# Reshaping a nanobody against an FeS cluster biogenesis protein

The surface covered by this nanobody is largely hydrophobic: a short helix bearing leucine, isoleucine and phenylalanine, bordered by loops and strands that mix nonpolar side chains with a few acidic and polar ones. It belongs to an FeS cluster biogenesis domain-containing protein from Bacillaceae.

Target sequence: MSVNITFTDAAKEMLTPIVAESGRQLKLKYDTNGCGCLVDGVPALWLVDEADEDDLAVETNFVPVLLERSRLIFFDETMTIDVKPGTTVFQLKSPGQMLNGHMPLVKVGSGDER

Starting nanobody: QVQLVETGGGLVQPGGSLRLSCTASGFTFSKYAMHWVRQAPGKGLEWLSGIDADGGFTFYADSVKGRFTISRDNAKNTLYLQMNSLQPDDTAVYFCAKGSPGTLSFEAAYWGQGTQVTVSS

Folding the sequences together gives this model.
Amino acid sequence: MSVNITFTDAAKEMLTPIVAESGRQLKLKYDTNGCGCLVDGVPALWLVDEADEDDLAVETNFVPVLLERSRLIFFDETMTIDVKPGTTVFQLKSPGQMLNGHMPLVKVGSGDER
Amino acid sequence: QVQLVETGGGLVQPGGSLRLSCTASGFTFSKYAMHWVRQAPGKGLEWLSGIDADGGFTFYADSVKGRFTISRDNAKNTLYLQMNSLQPDDTAVYFCAKGSPGTLSFEAAYWGQGTQVTVSS
């Protein structure tokens, strides 16, 4: 199973300064909002300090994106990350459907002394 | 309209085995990933397993990995769950769900009766 991710020009423009200033990695997280309830997960875009053991890096037309190997079934094989026009709200799309039209950018793990 | 009918549940002793079936209609079964979920008494829904459209990749929750096996027969529009080494904690109503990326939220089309599995000595 292979995953293909493309950023639109609008999304790259929005994310470039954020990634450059933080030096962090982008992760496309299947976010269960802390409950562990996989049936209720939604895609979210995370800024993380480092990859977890379950992460794999996917090459894109922008920066590499981390995805959880064990959660790939919840994503499509081909996806586009966009920004809703006139906003700072990200969108995750696949051919023929919107996977998340209000995808947040989340900063994770500021408490690690490393 | 999407219809999913689960069968194969029943009463079994701890350590026993059951095979669940889910017969699908109202959509092109071979185009979609499929999932098994369950609901134990007084608990929320728990995702158990998923399988991609052609059956090439299977996924499992840690709670069932090594004991449960998902499979599909696209010619029969049928999804299966082989459950081995069943324990009392596996007692639940089991549902199959039509997959699409990021959309495991249950809609009315995913709400069948399910099939009851009871593991008791």
């Amino acid at each position: 199973m292979s995953v293909n991710i493309t950023f639109t020009d609008a999304a790259k423009e929005m994310l470039t300064p954020i990634v450059a200033e933080s030096g962090r990695q982008l992760k496309l997280k299947y976010d269960t909002n802390g409950c562990g309830c996989l049936v209720d997960g939604v895609p979210a875009l995370w800024l993380v300090d480092e990859a977890d053991e379950d992460d794999l890096a996917v090459e894109t037309n922008f920066v590499p994106v981390l995805l959880e190997r064990s959660r790939l079934i919840f994503f499509d094989e081909t996806m586009t990350i966009d920004v809703k026009p006139g906003t700072t709200v990200f969108q995750l799309k696949s051919p023929g459907q919107m996977l998340n039209g209000h995808m947040p950018l989340v900063k994770v793990g500021s408490g690690d002394e490393r | 309209q999407v219809q999913l009918v689960e069968t194969g549940g029943g009463l079994v002793q701890p350590g026993g085995s059951l095979r669940l079936s889910c017969t699908a209609s109202g959509f092109t079964f071979s185009k979609y990933a499929m999932h098994w979920v369950r609901q134990a008494p007084g608990k929320g829904l728990e995702w158990l397993s998923g399988i991609d459209a052609d059956g090439g990749f299977t996924f499992y929750a840690d709670s069932v990995k090594g004991r449960f096996t998902i499979s599909r027969d696209n010619a029969k529009n049928t999804l299966y769950l082989q459950m081995n080494s069943l324990q009392p904690d596996d007692t639940a109503v089991y549902f199959c769900a039509k997959g699409s990326p990021g959309t495991l939220s249950f809609e009315a089309a995913y709400w069948g009766q399910g099939t009851q599995v009871t593991v008791s000595s």

Residues are numbered sequentially along each chain, not by an antibody scheme. Every structure and every shift in binding described here comes from computation, not experiment.

In the starting model, binder A33, H35 and F59 gather around target I73, while binder H35, W47 and L104 meet target F74. In the binder's CDR3 loop, P101 lies against target F75, D76 and L99, and G102 forms a backbone hydrogen bond with target F74. Each variant is compared with the baseline, the best design up to that point.

## I51->W

Binder I51, in CDR2, only grazes target I73. Swapping it for tryptophan gives a large predicted loss. The variant cannot be placed reliably on the target, so it has no new contacts to interpret. One possibility is that the bulky indole disturbs the nanobody's own packing beneath CDR2.

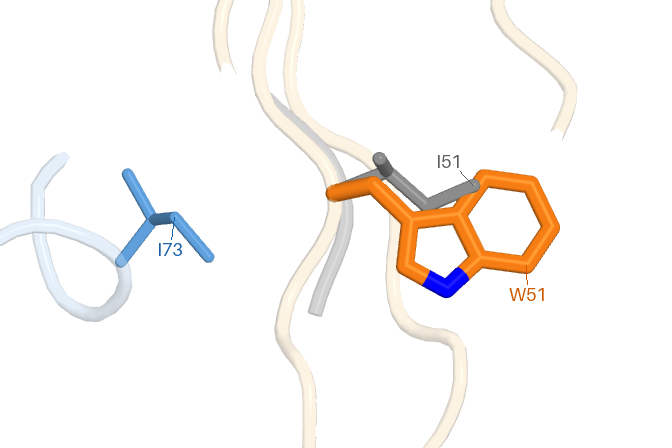
I51->W is laid onto the baseline pose beside target I73, with the old side chain in gray, the new one in orange and the target in blue. In every panel, a dashed line is a polar contact in that particular model; the text goes by what most predictions agree on, which may be fewer bonds.

## H35->W/F106->H

Binder H35, in CDR1, rests against target I73 and F74, while F106, in CDR3, brushes target V39. Together, the swaps are predicted to destabilize the complex severely. No dependable arrangement of the two chains emerges. Tryptophan may be too large for the space beside the helix, but this pair cannot show which swap is responsible.

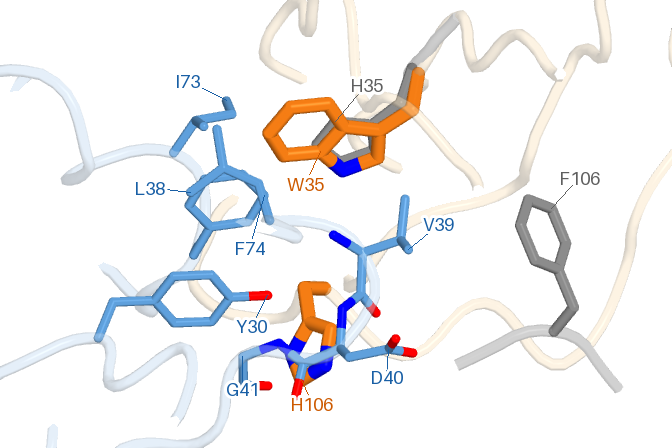
H35->W/F106->H is overlaid on the baseline pose near target V39, I73 and F74.

## P101->M/F106->R

Both swaps lie in CDR3, where P101 contacts target F75, D76 and L99 and F106 lightly touches target V39. Computed binding goes up, and the pair enters the baseline.

M101 reaches a hydrophobic cluster of target Y30, P43, F74, F75, L92 and L99. It also makes a backbone hydrogen bond with target F74, as binder G102 loses its own. R106 has no persistent partner in this model. Methionine offers a flexible nonpolar chain and the backbone NH that proline lacks, which could explain the gain, although neither swap is tested alone.

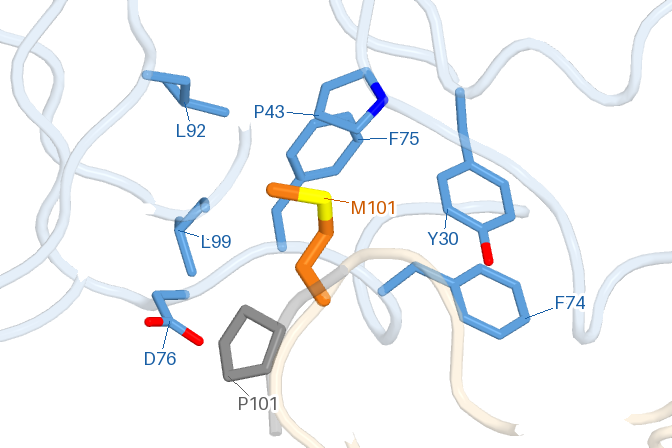
P101->M is shown among target Y30, P43, F74, F75, D76, L92 and L99.

## M101->T

Threonine replaces binder M101, which occupies the hydrophobic cluster and bonds to the backbone of target F74. The swap is predicted to impair binding greatly, and methionine stays. The variant's position on the target is uncertain. A short, polar, beta-branched side chain is probably a poor substitute on so nonpolar a surface.

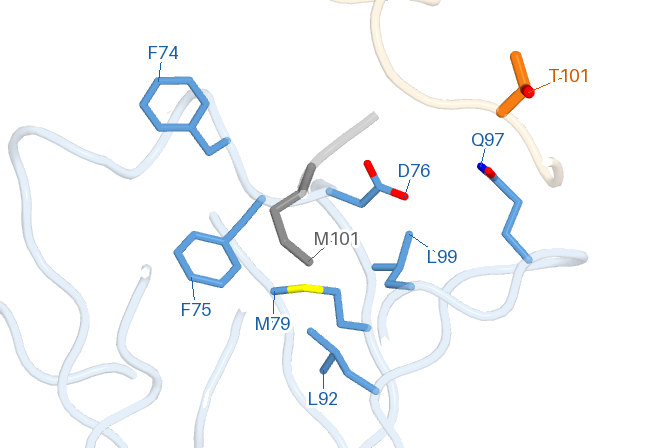
M101->T is superimposed on the baseline pose with target F74, F75, L92 and L99.

## I51->Y

This variant puts tyrosine at binder I51, on the fringe of target I73. Computed binding goes down sharply, and the model finds no convincing fit. Tyrosine is smaller than tryptophan, but its rigid ring may likewise be unsuited to a space shaped around isoleucine.

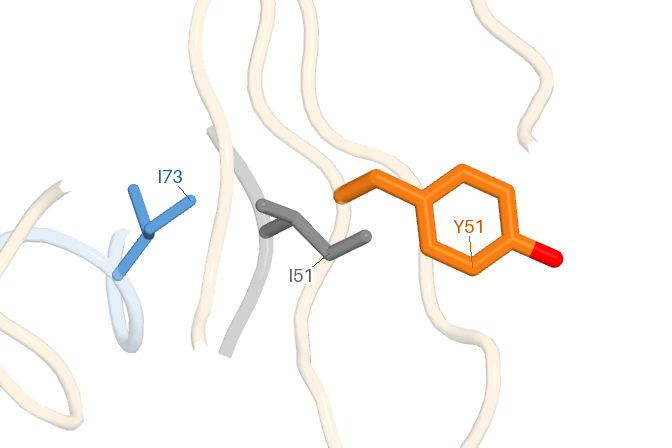
I51->Y appears next to target I73.

## E107->K

Binder E107, in CDR3, has no lasting contact with the target, and lysine reverses its charge. The result is a large predicted loss, with no trustworthy model of the complex. Direct contacts do not explain this; the glutamate might help to hold the loop in shape.

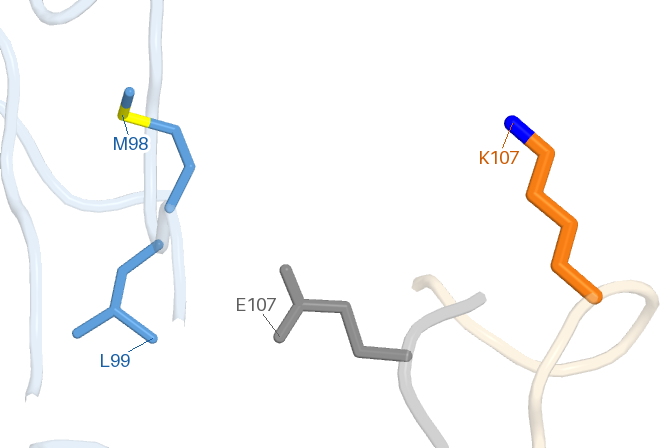
E107->K is laid onto the baseline pose near target M98 and L99.

## A33->I

In the baseline, binder A33 of CDR1 just reaches target I73. Enlarging it to isoleucine is predicted to destabilize the complex markedly. The nanobody no longer takes up a well-defined position. Although isoleucine matches its neighbor's hydrophobic chemistry, there may be too little room for a branched side chain.

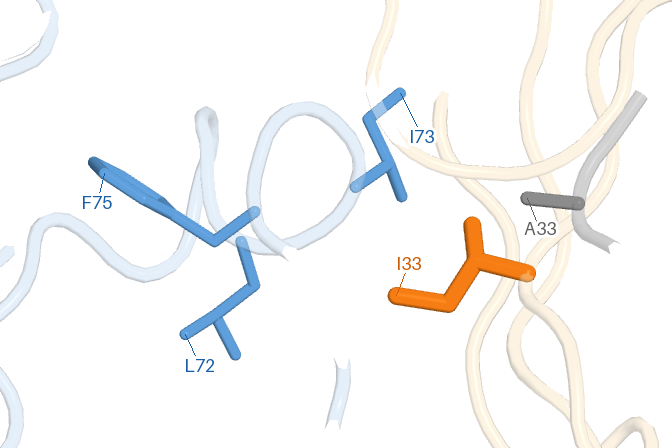
A33->I is shown with target L72, I73 and F75.

## I51->F

Phenylalanine takes the place of binder I51 and its glancing contact with target I73. A large predicted loss follows, and the binding geometry is unresolved. All three aromatic swaps behave alike here. Since phenylalanine has no polar group, ring size and shape are the likelier common cause.

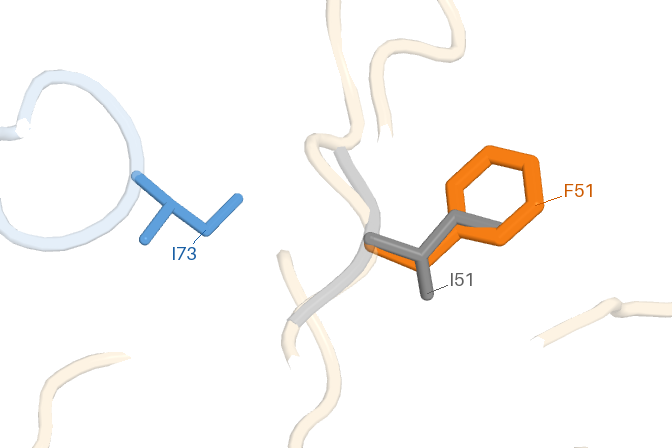
I51->F is overlaid on the baseline pose beside target I73.

## S100->P

Binder S100, in CDR3, skims target F74, D76, Q97 and L99. Proline here is predicted to stabilize the complex and is carried forward.

P100 settles against target F75, D76, Q97 and L99. Elsewhere, binder F59 loses target L72, and binder M101 loses target Y30 and P43, so those contacts appear dispensable. The proline ring probably helps by adding nonpolar surface while restricting the backbone to a shape that suits the site.

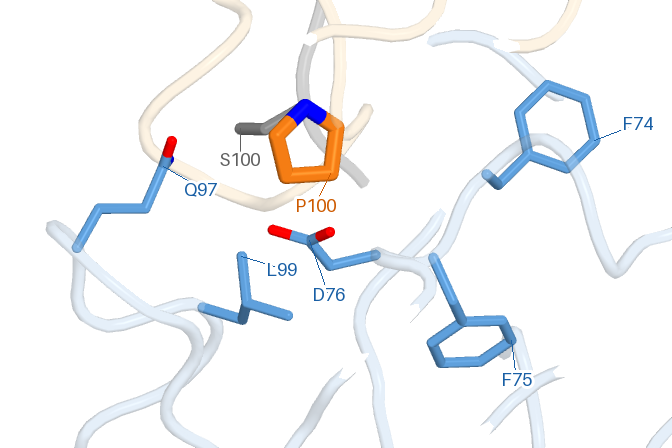
S100->P is drawn with target F74, F75, D76, Q97 and L99.

## H35->W

Binder H35, which lies against target I73 and F74, now becomes tryptophan with no accompanying swap. Computed binding goes down steeply, and no reliable placement is found. Tryptophan alone is thus enough for a large predicted loss in this baseline. Crowding at the helix would fit both this variant and the earlier pair, while the effect of F106->H remains unknown.

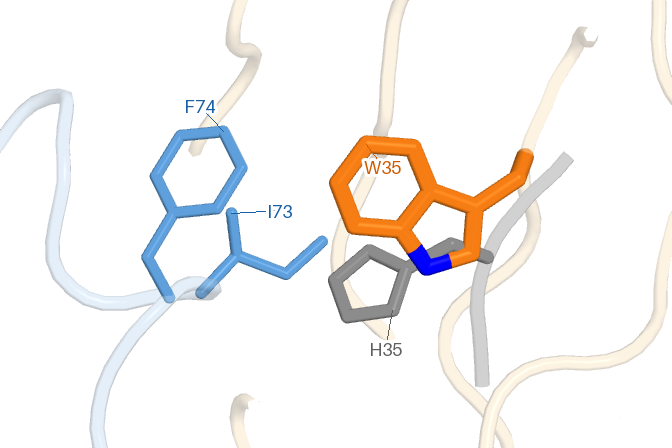
H35->W is shown beside target I73 and F74.

## P100->R/M101->A

Binder P100 contacts target F75, D76, Q97 and L99, and binder M101 meets target F74 through both packing and a backbone hydrogen bond. The double swap is predicted to impair binding severely.

The nanobody shifts on the target. R100 forms a salt bridge with target D76, and A101 still touches F74 but lacks the hydrogen bond. The new charge pair apparently cannot repay what is lost, though the contributions of the two swaps cannot be separated here.

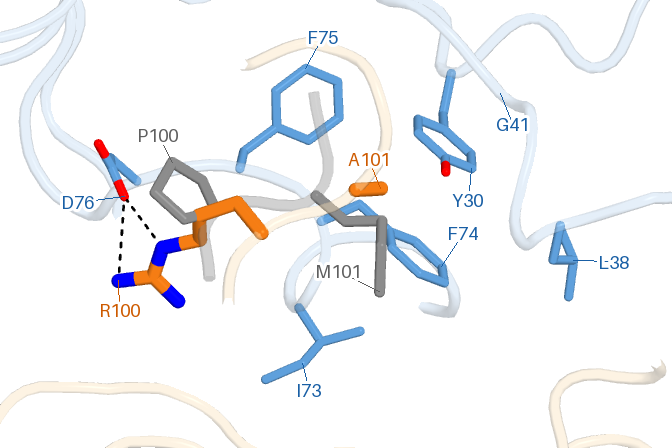
P100->R/M101->A appears with target residues including F74, F75 and D76.

## T103->S

Binder T103, in CDR3, makes only marginal contact with target V42 and L99. Serine, which keeps the hydroxyl and drops a methyl group, brings a predicted gain and joins the baseline.

S103 lies against target D40 and forms a backbone hydrogen bond with target G41. Removing the branch plausibly lets the two main chains approach each other. A side-chain swap can therefore matter through a bond that the side chain itself does not make.

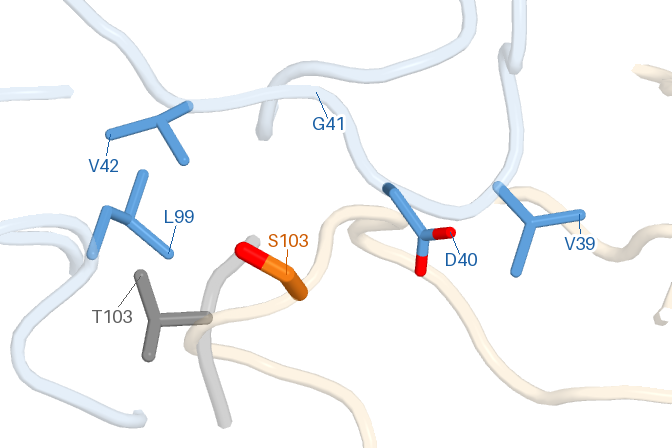
T103->S is shown near target V39, D40, G41, V42 and L99.

## A33->V/S105->R

Binder A33 grazes target I73, and binder S105, in CDR3, brushes target Q97 and L99. With both swapped, computed binding goes down.

V33 sits more firmly against I73 and R105 hydrogen-bonds to Q97, but binder F59 loses contact with target M1. The contacts do not clearly explain the loss. Branching at position 33 may nudge neighboring residues aside, consistent with the isoleucine variant, but arginine could also carry a cost.

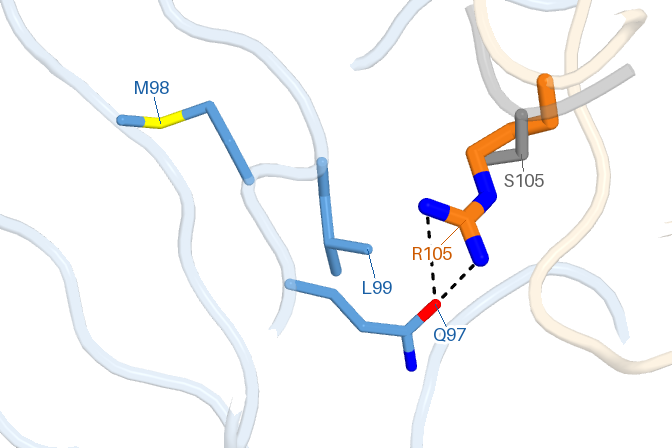
S105->R is drawn beside target Q97, M98 and L99.

## D52->I

Binder D52, in CDR2, rests against target M1. Replacing the acid with isoleucine is predicted to impair binding. I52 retains that contact, while binder P100 loses its contact with target F75. The hydrophobic side chain finds no new partner, and the change in CDR3 suggests that the nanobody sits a little differently.

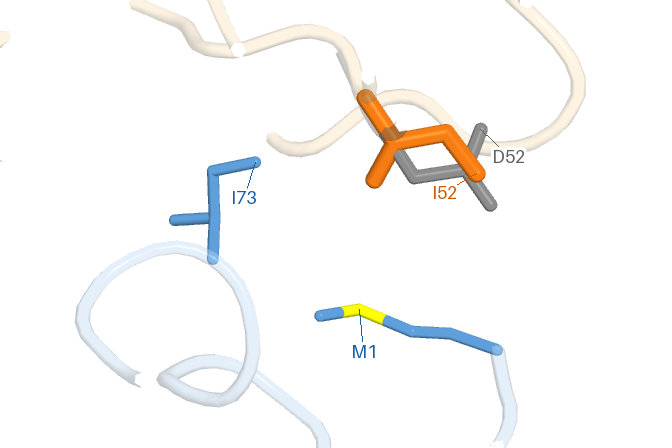
D52->I appears with target M1 and I73.

## G50->E

Binder G50, in CDR2, lies just within reach of target I73. Glutamate here produces a large predicted loss and leaves the docking uncertain. Glycine probably leaves room for the target helix, whereas glutamate would push both bulk and charge toward a nonpolar surface.

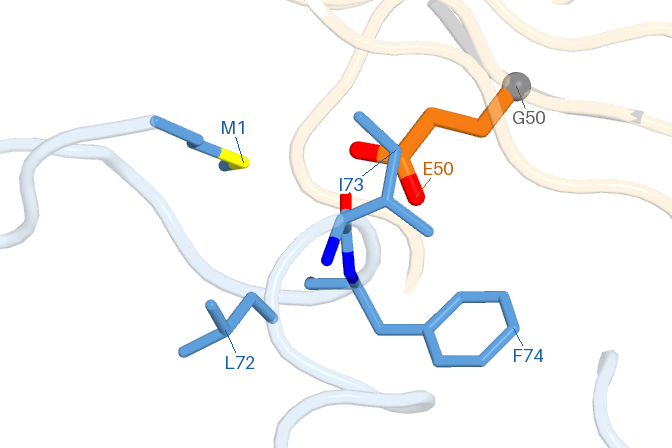
G50->E is superimposed on the baseline pose near target M1, L72, I73 and F74.

## M101->F/G102->F

Binder M101 now contacts target V39 and F74 and bonds to the F74 backbone, while binder G102 skims target Y30, V39 and G41. Two phenylalanines in their place are predicted to destabilize the complex.

F101 preserves the methionine's contacts and hydrogen bond, and F102 reaches target Y30, P43, F74, F75 and L99. Binder P100, however, loses target F75 and Q97. The rings may fill hydrophobic space at the price of straining the loop, although neither can be blamed individually.

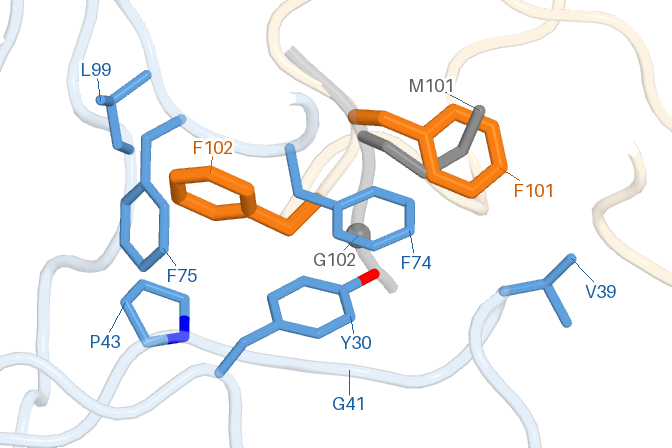
M101->F/G102->F is shown among target Y30, V39, P43, F74, F75 and L99.

## P100->R

Arginine alone replaces binder P100, which lies against target F75, Q97 and L99. Computed binding goes down substantially. R100 holds no stable contact, not even the earlier salt bridge with target D76, although binder A33 gains firmer contact with target I73. Both variants containing R100 suggest that a long, charged side chain cannot replace proline's compact packing and backbone restraint.

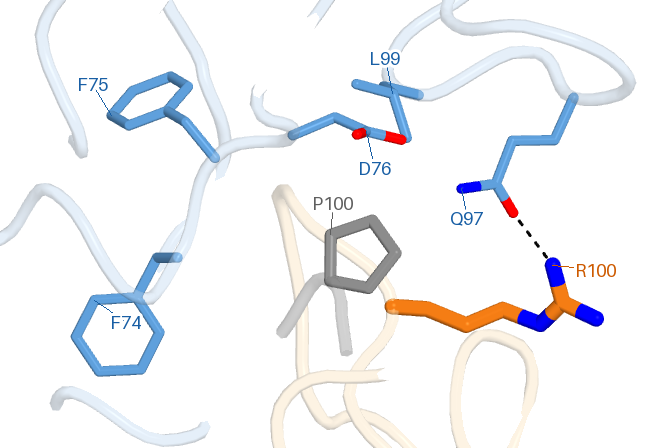
P100->R is drawn with target F74, F75, D76, Q97 and L99.

## S100->P/P101->M/T103->S/F106->R

The best design carries these four CDR3 swaps. It shows a large predicted gain over the starting nanobody, and its interface is modelled with confidence.

Final sequence: QVQLVETGGGLVQPGGSLRLSCTASGFTFSKYAMHWVRQAPGKGLEWLSGIDADGGFTFYADSVKGRFTISRDNAKNTLYLQMNSLQPDDTAVYFCAKGPMGSLSREAAYWGQGTQVTVSS

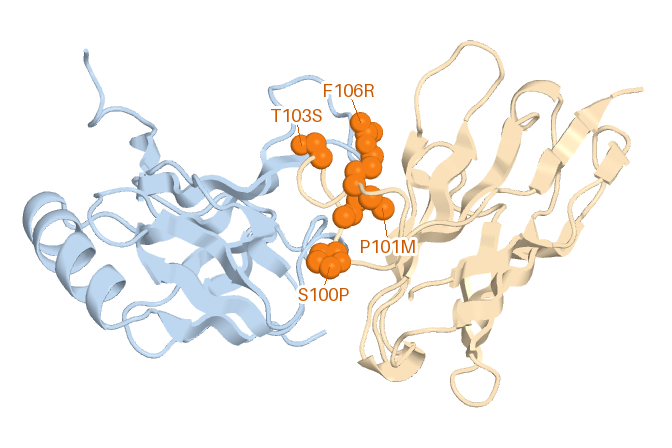
The whole final complex is shown with the target in pale blue, the binder in pale orange and the side chains that differ from the start as orange spheres.

The predictions favor a binder that cradles the target's hydrophobic surface without crowding it. Binder H35 meets target I73 and F74, and framework residues V37, L45 and W47 cover target L38, V39 and F74. Binder D52, F57 and F59 surround target M1, with F59 also reaching I73. Nearby, the models prefer small residues at binder positions 33 and 50, and isoleucine over aromatics at 51.

In CDR3, they favor a compact proline at 100 against target F75, Q97 and L99, a flexible hydrophobic side chain at 101, and a small serine at 103. The latter two positions make backbone hydrogen bonds to target F74 and G41, respectively. Binder L104 touches target N100, and R106 forms a salt bridge with target D40 in the final model, though its separate contribution is untested.

The predictions argue against tryptophan at binder position 35, glutamate at 50, isoleucine at 33 or 52, arginine at 100, threonine at 101, paired phenylalanines at 101 and 102, and charge reversal at 107. On this surface, computed binding appears to depend more on close fit and backbone pairing than on simply adding contacts.